# Mutational analysis of a nanobody designed against a bacterial glyoxalase

Target, a bacterial glyoxalase: MGQLHHGFNYIELPSTNNAAMKQFYGAAFGWTFEDWGPTYVAIHVAGVDGGFDQESDRKPSDQGSLVILYSDDLLASEASIRSAGAEVSMPAYDFPGGRRFHFKDPSGNELAVWSAKPVMEAEG

Starting nanobody, numbered sequentially along the chain: QVQLVESGGGLVQAGGSLRLSCAASGYTGSIDSMGWYRQAPGKERELVAGIVFSDGKTYYADSVKGRFTISRDNAKNTVYLQMNSLKPEDTAVYYCAAFVGVSAAKSYWGQGTQVTVSS

Predicted complex (target, then binder):
Amino acid sequence: MGQLHHGFNYIELPSTNNAAMKQFYGAAFGWTFEDWGPTYVAIHVAGVDGGFDQESDRKPSDQGSLVILYSDDLLASEASIRSAGAEVSMPAYDFPGGRRFHFKDPSGNELAVWSAKPVMEAEG
Amino acid sequence: QVQLVESGGGLVQAGGSLRLSCAASGYTGSIDSMGWYRQAPGKERELVAGIVFSDGKTYYADSVKGRFTISRDNAKNTVYLQMNSLKPEDTAVYYCAAFVGVSAAKSYWGQGTQVTVSS
């Protein structure tokens, strides 16, 4: 998709260790990366581009804006997060029409992942 | 702000029925779904029944399928839980919840209503 005028376009995450961040997000979600010098990593994912900034004036946070990823298989994604070594800060919980969990990345940023619950019994 | 008020709880014999009501007030136009949760002593709170407002689809925990029915009165921003064939294991505090955003970005909760099913 091309750039949308005034649309969401790029997400920068402050990082305490870009090598750890690449290892985590690569293992957990299959993200790919390009180094832009020794302290910045460009993130290549479907949809919105991003970066890890190891010299950011912004601090990693669990109290700022929440980046939410979508998953086709939430429990598989939660297992991948745990195998990659991240802290699950809020285990998967159910709500009408979906499920969602939260995690902290190696730098301490909190993100969430959600999935639409498969329609297994629609009765209305 | 959204406020939720539950009613209809009480004591009932096994095999009996209760109808819970949850009236939503305040800024209700942003609600995407509502549901009923329950929490028994020593257990985690669980989703029992839910309804998505955009398409009217309903969802039920396996333990209540065929016995409980969630419904909505669109004109009054009220959801109901018809609980039939009640069992002692249905004893719990029942909470109404309302959710804003398809990923449940915001949630609002009632104070809960006790349902006690005696054998």

All structures and binding outcomes were computed, and none was measured experimentally.

(1) In the S103T mutant, predicted recognition of the target was better than in the starting design. Like serine, Thr103 in CDR3 hydrogen-bonded to target Arg100 through both backbone and side chain and lay against Trp114. The added methyl may have improved the fit while sparing the hydroxyl, although binder Lys57 and Tyr59 loosened their contacts with target Ala122 and Gly97. This mutant became the reference.

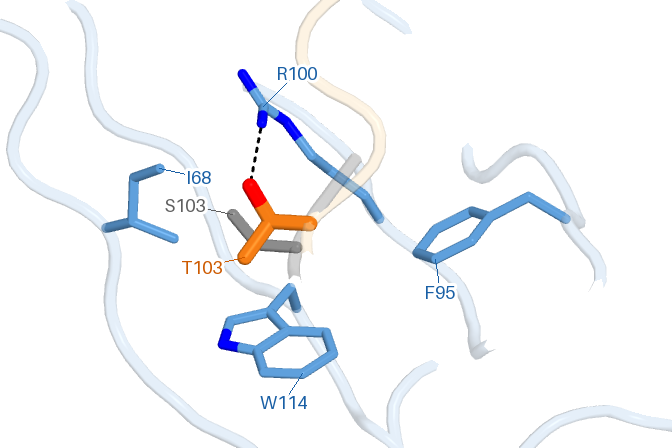
S103T beside target Ile68, Phe95, Arg100 and Trp114, with the old side chain in gray, the new one in orange and target residues in blue. Throughout, dashed lines are the polar contacts of just the one model drawn; the text counts only contacts that most of the models share.

(2) With G35M, the binder was expected to bind much less tightly. Gly35 in CDR1 had only grazed target Pro96, and the mutant could not be placed reliably on the target. There was probably no room for methionine, and the mutation was dropped.

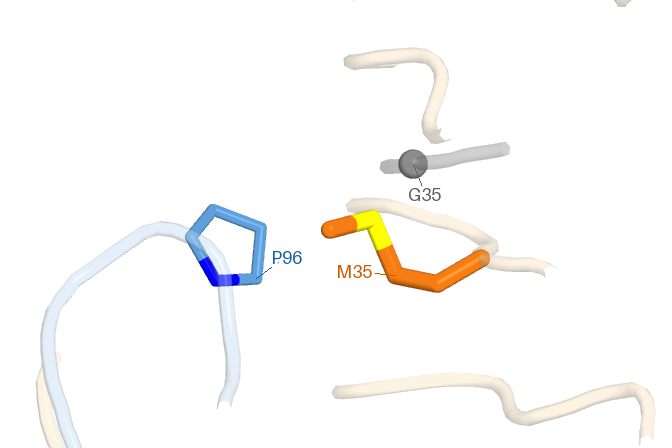
G35M near target Pro96.

(3) K57R left predicted binding about as it was. Lys57 in CDR2 had brushed target Ala122 and Gly124, whereas arginine brushed Gly97, Ala116 and Val119. Binder residues 47, 58 and 59 lost contacts with target Met120, Glu123 and Pro96, respectively, at no evident net cost. The reference was retained.

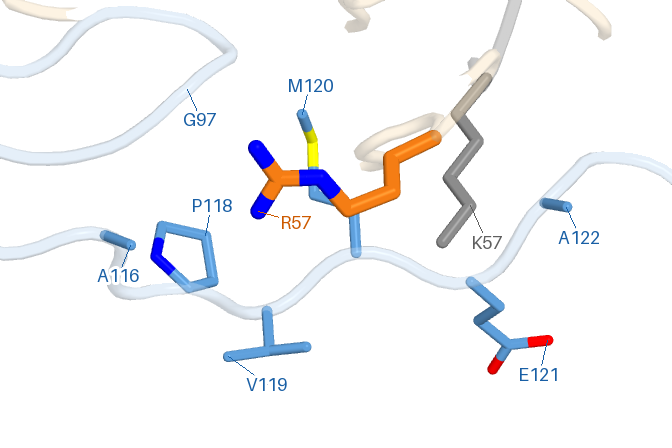
K57R with target Gly97, Ala116 and Pro118 through Ala122.

(4) The predicted interface for F99E with A104Y was far worse than that of the reference. In CDR3, Phe99 had rested against target Phe95 and Pro96, while Ala104 had contacted Phe95 and made a backbone hydrogen bond to Tyr93. No dependable complex emerged. Either a charge on this nonpolar patch or crowding by tyrosine could have been responsible, and both mutations were discarded.

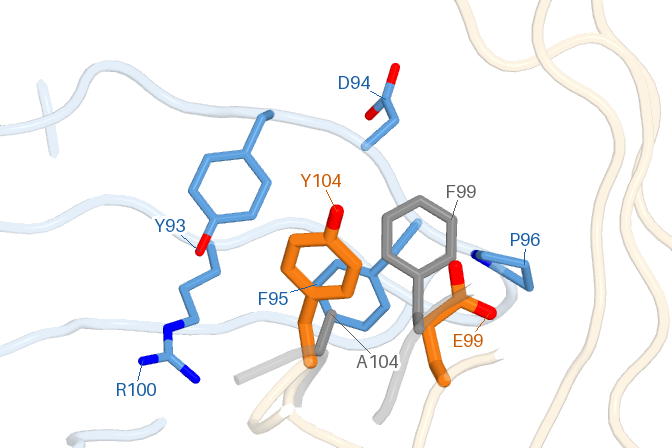
F99E and A104Y with target Tyr93 through Pro96 and Arg100.

(5) In the mutant combining F99I and A105I, modelled recognition was much poorer. Ile99 kept the contact with target Phe95 but lost Pro96, and CDR3 residue 105 remained at the fringe of Arg100. Binder Tyr59 regained target Gly97. Reduced coverage of Pro96 was a plausible cause, but the two mutations could not be separated here, and neither was kept.

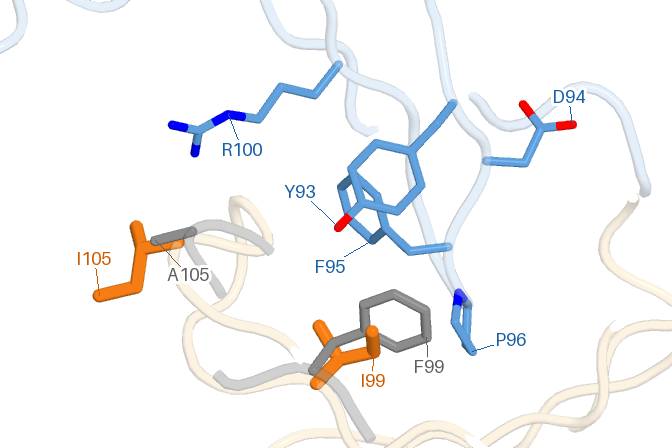
F99I and A105I with target Tyr93 through Pro96 and Arg100.

(6) With I51H, the binder was expected to bind more tightly. Both isoleucine and histidine at this CDR2 position made only marginal contact with target Pro96, so the contacts did not explain the gain. The new reference carried I51H and S103T.

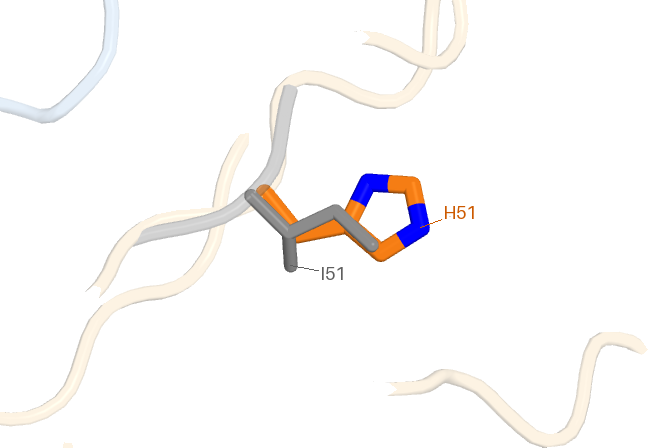
I51H, with no target residue near enough to be drawn.

(7) The reversion T103S greatly weakened predicted binding. Serine preserved the hydrogen bonds to target Arg100 and the contact with Trp114, and binder Leu47, Lys57 and Tyr59 even gained contacts. Together with mutant 1, this suggested that the threonine methyl mattered, perhaps by filling space or orienting the hydroxyl. Thr103 was retained.

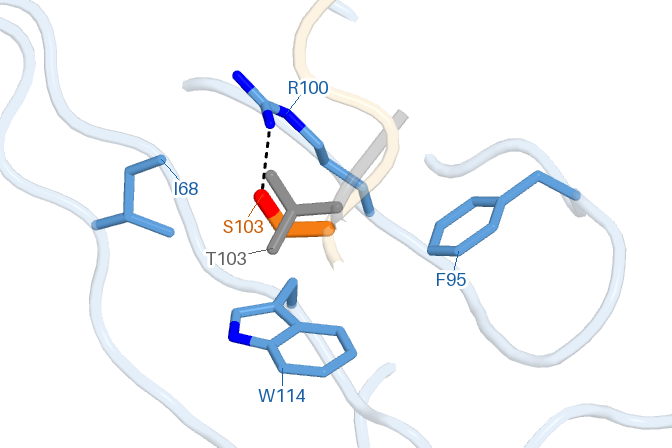
T103S with target Ile68, Phe95, Arg100 and Trp114.

(8) For F99Y, the modelled interface was worse than that of the reference. Tyrosine still lay against target Phe95 and Pro96, but its hydroxyl gained no hydrogen bond to the target. An unpaired polar group may have been unfavorable on this hydrophobic surface, and Phe99 stayed.

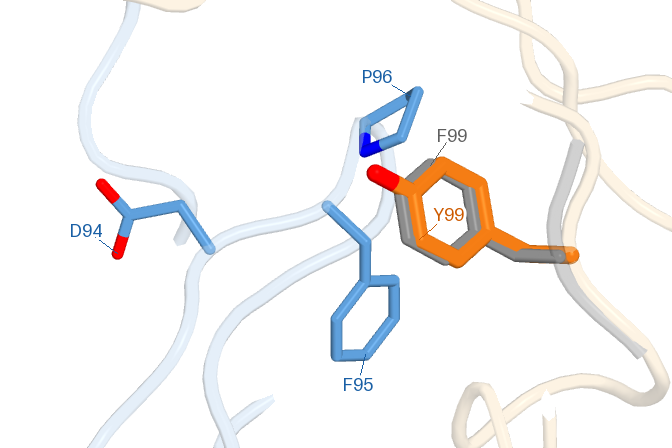
F99Y with target Asp94, Phe95 and Pro96.

(9) In the A105H mutant, predicted recognition was poorer. Alanine had lightly touched target Arg100, and histidine extended to Tyr93 without engaging either residue firmly. These weak contacts gave no clear reason for the loss, although added bulk may have disturbed CDR3. Alanine was kept.

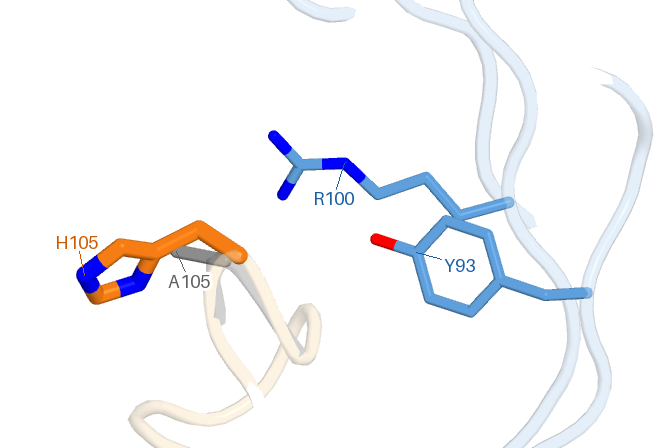
A105H with target Tyr93 and Arg100.

(10) With G50Y, binding was expected to be far weaker. Gly50 in CDR2 had sat just within reach of target Pro96 and Met120, and the mutant yielded no credible binding arrangement. The ring probably intruded on space needed by the target, and the reference was unchanged.

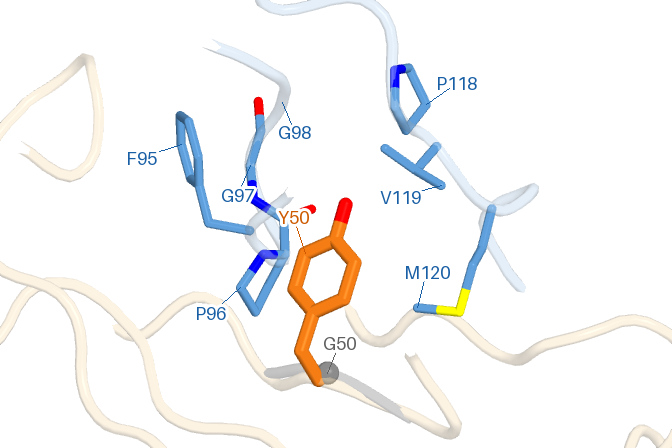
G50Y laid onto the reference pose, with target Phe95 through Gly98 and Pro118 through Met120.

(11) Y59V had little effect on predicted binding. Tyr59 in CDR2 had lain along target Pro118, Met120, Glu121 and Ala122. Valine kept Met120 and Ala122, gave up the others and reached Pro96, suggesting that a smaller nonpolar side chain could serve here. The reference kept tyrosine.

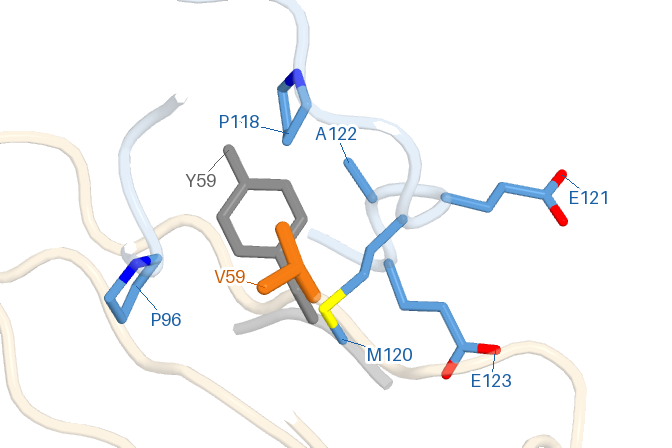
Y59V with target Pro96, Pro118 and Met120 through Glu123.

(12) The computed interface for G50S with F99V was far worse than that of the reference, and the binder's position became uncertain. Serine added volume near target Pro96 and Met120, while valine removed the ring that had covered Phe95 and Pro96. Either change could have accounted for the result, and neither was carried forward.

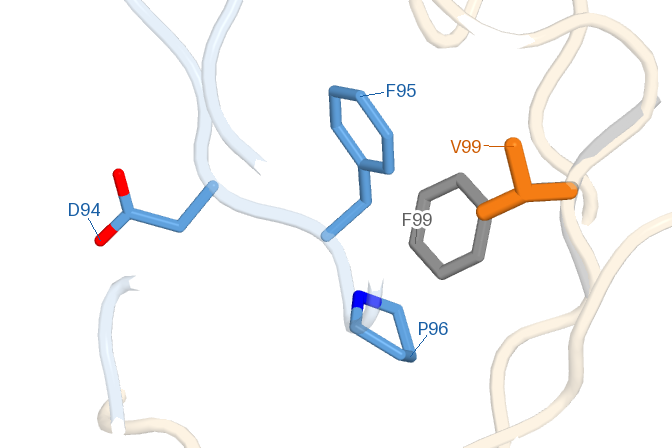
F99V from the double mutant laid onto the reference pose, with target Asp94, Phe95 and Pro96.

(13) In the mutant combining Y59N and T103D, predicted recognition was much poorer. Asn59 hydrogen-bonded to the backbone of target Pro96 and kept Met120, but lost Pro118, Glu121 and Ala122. Asp103 retained the backbone hydrogen bond to target Arg100 and the Trp114 contact, and formed a salt bridge with Arg100. The new polar interactions may not have repaid the loss of nonpolar surface, though neither mutation could be blamed alone. Both were dropped.

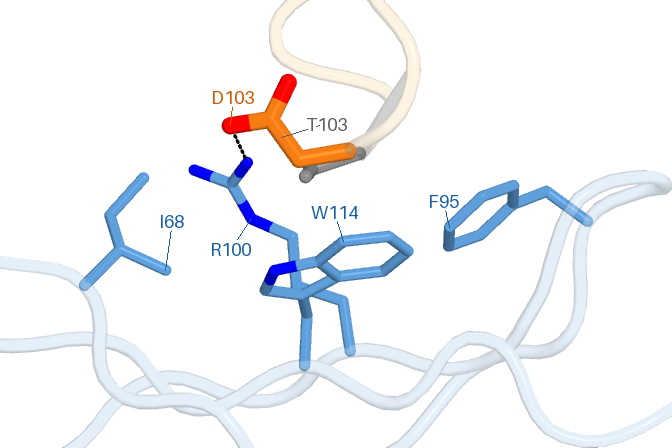
T103D from the double mutant, with target Ile68, Phe95, Arg100 and Trp114.

(14) With F99I alone, the binder was expected to bind less tightly. Isoleucine again contacted target Phe95 but not Pro96, and binder Ala104 lost its backbone hydrogen bond to Tyr93. New contacts from binder Leu47 to target Asp94 and from Trp109 to Tyr93 apparently did not compensate. The decline was smaller than in mutant 5, hinting that A105I had contributed there, although the references differed. Phe99 was retained.

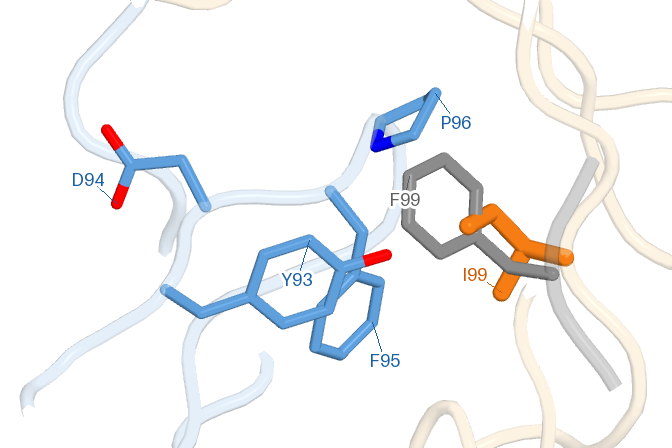
F99I with target Tyr93 through Pro96.

(15) T103I weakened predicted binding. Isoleucine kept the backbone hydrogen bond to target Arg100 and the Trp114 contact, but lacked a hydroxyl for the side-chain bond. Binder Val102 also lost Trp114, while Leu47 gained Asp94. Threonine, which stayed, thus seemed to benefit from both its hydroxyl and its methyl.

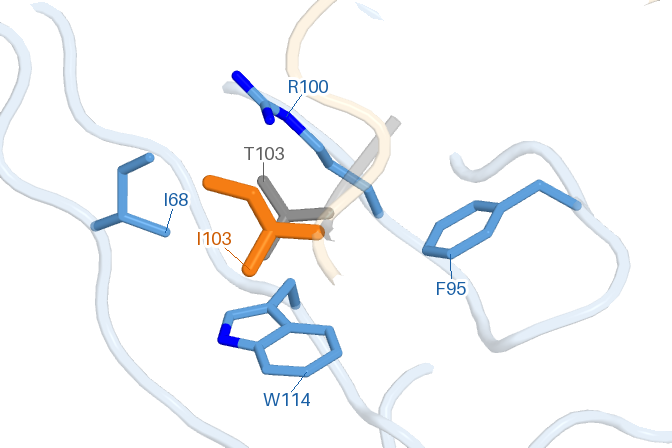
T103I with target Ile68, Phe95, Arg100 and Trp114.

(16) For T58V, the modelled interface was about equal to that of the reference. This CDR2 position hydrogen-bonded to target Glu123 from backbone to backbone with either residue, which probably explained why the hydroxyl was dispensable. The mutation was not adopted.

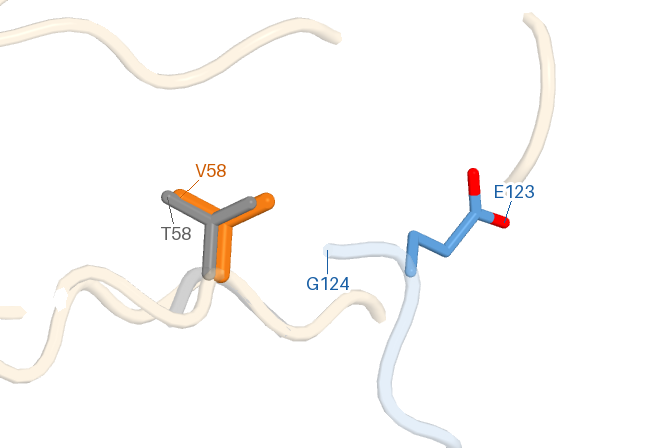
T58V with target Glu123 and Gly124.

(17) In the mutant combining K57R and T58G, predicted recognition was better. Lys57 had made no stable target contact in the reference, whereas arginine skimmed Ala122 and Gly124. Gly58 preserved the backbone bond to target Glu123, and binder Leu47 gained Asp94. K57R alone had been neutral in an earlier background, so glycine's flexibility or the combination may have helped, but T58G was not tested alone. Both mutations entered the reference.

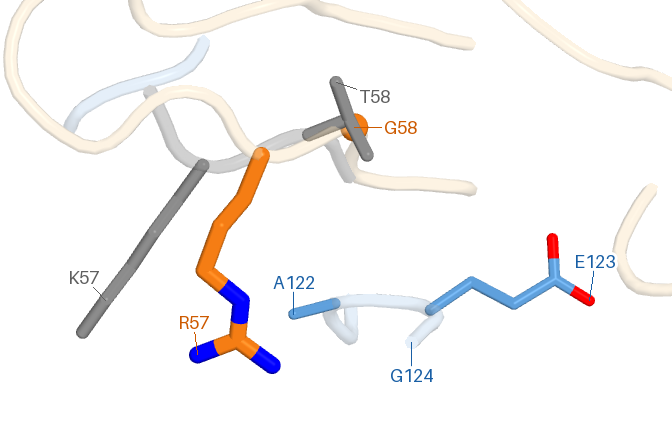
K57R and T58G with target Ala122, Glu123 and Gly124.

(18) With F99A, binding was expected to be much weaker. Alanine scarcely reached target Phe95 and Pro96, and binder Tyr59 lost its contact with Glu121. Removing the ring probably left the hydrophobic patch poorly covered, and the mutation was rejected.

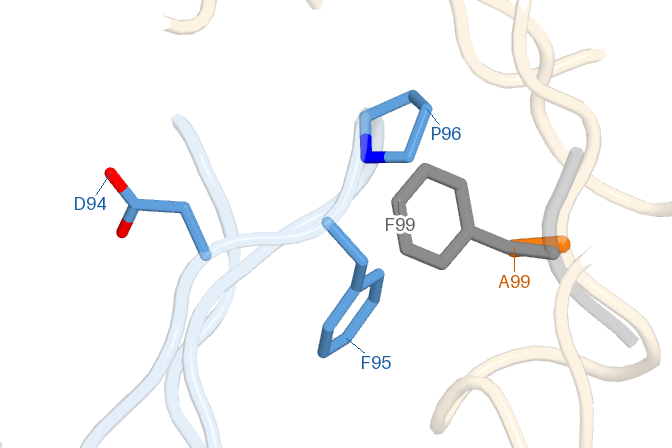
F99A with target Asp94, Phe95 and Pro96.

The best design was mutant 17, carrying I51H, K57R, T58G and S103T. Its predicted binding was far better than that of the starting nanobody, and its interface was modelled with moderate confidence.

Final sequence: QVQLVESGGGLVQAGGSLRLSCAASGYTGSIDSMGWYRQAPGKERELVAGHVFSDGRGYYADSVKGRFTISRDNAKNTVYLQMNSLKPEDTAVYYCAAFVGVTAAKSYWGQGTQVTVSS

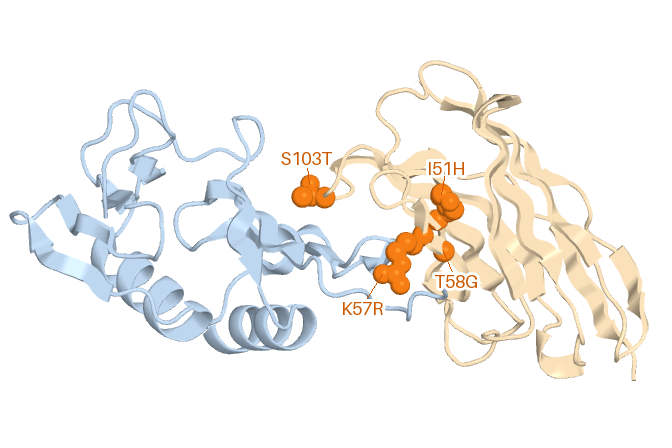
The final complex, with the target in pale blue, the binder in pale orange and side chains that differ from the start as orange spheres.

Overall, the predictions favored close nonpolar coverage of target Phe95 and Pro96, supplied by binder Phe99 and Leu47 with help from Ser33, Val52 and Ala104. Phenylalanine outperformed tyrosine, isoleucine and alanine at position 99. Along the same target strand, binder Tyr37 hydrogen-bonded to the backbone of Asp94, and the backbone of Ala104 bonded to Tyr93. At target Arg100 and Trp114, the preferred partner was Thr103, which combined a hydroxyl with a small nonpolar branch, flanked by Val102.

The target loop from Pro118 to Glu123 was held by backbone hydrogen bonds from binder positions 58 and 60 and by side-chain contact from position 59, where tyrosine and valine performed alike. Binder Lys65 formed a salt bridge with target Glu121, although the like-charged binder Asp62 also lay nearby. His51 and the Arg57–Gly58 pair were favored for reasons the contacts left unclear. The predictions argued against bulky replacements for binder Gly35, Gly50 and Ala105, against shrinking Phe99 or making it more polar, and against removing either the methyl or the hydroxyl of Thr103.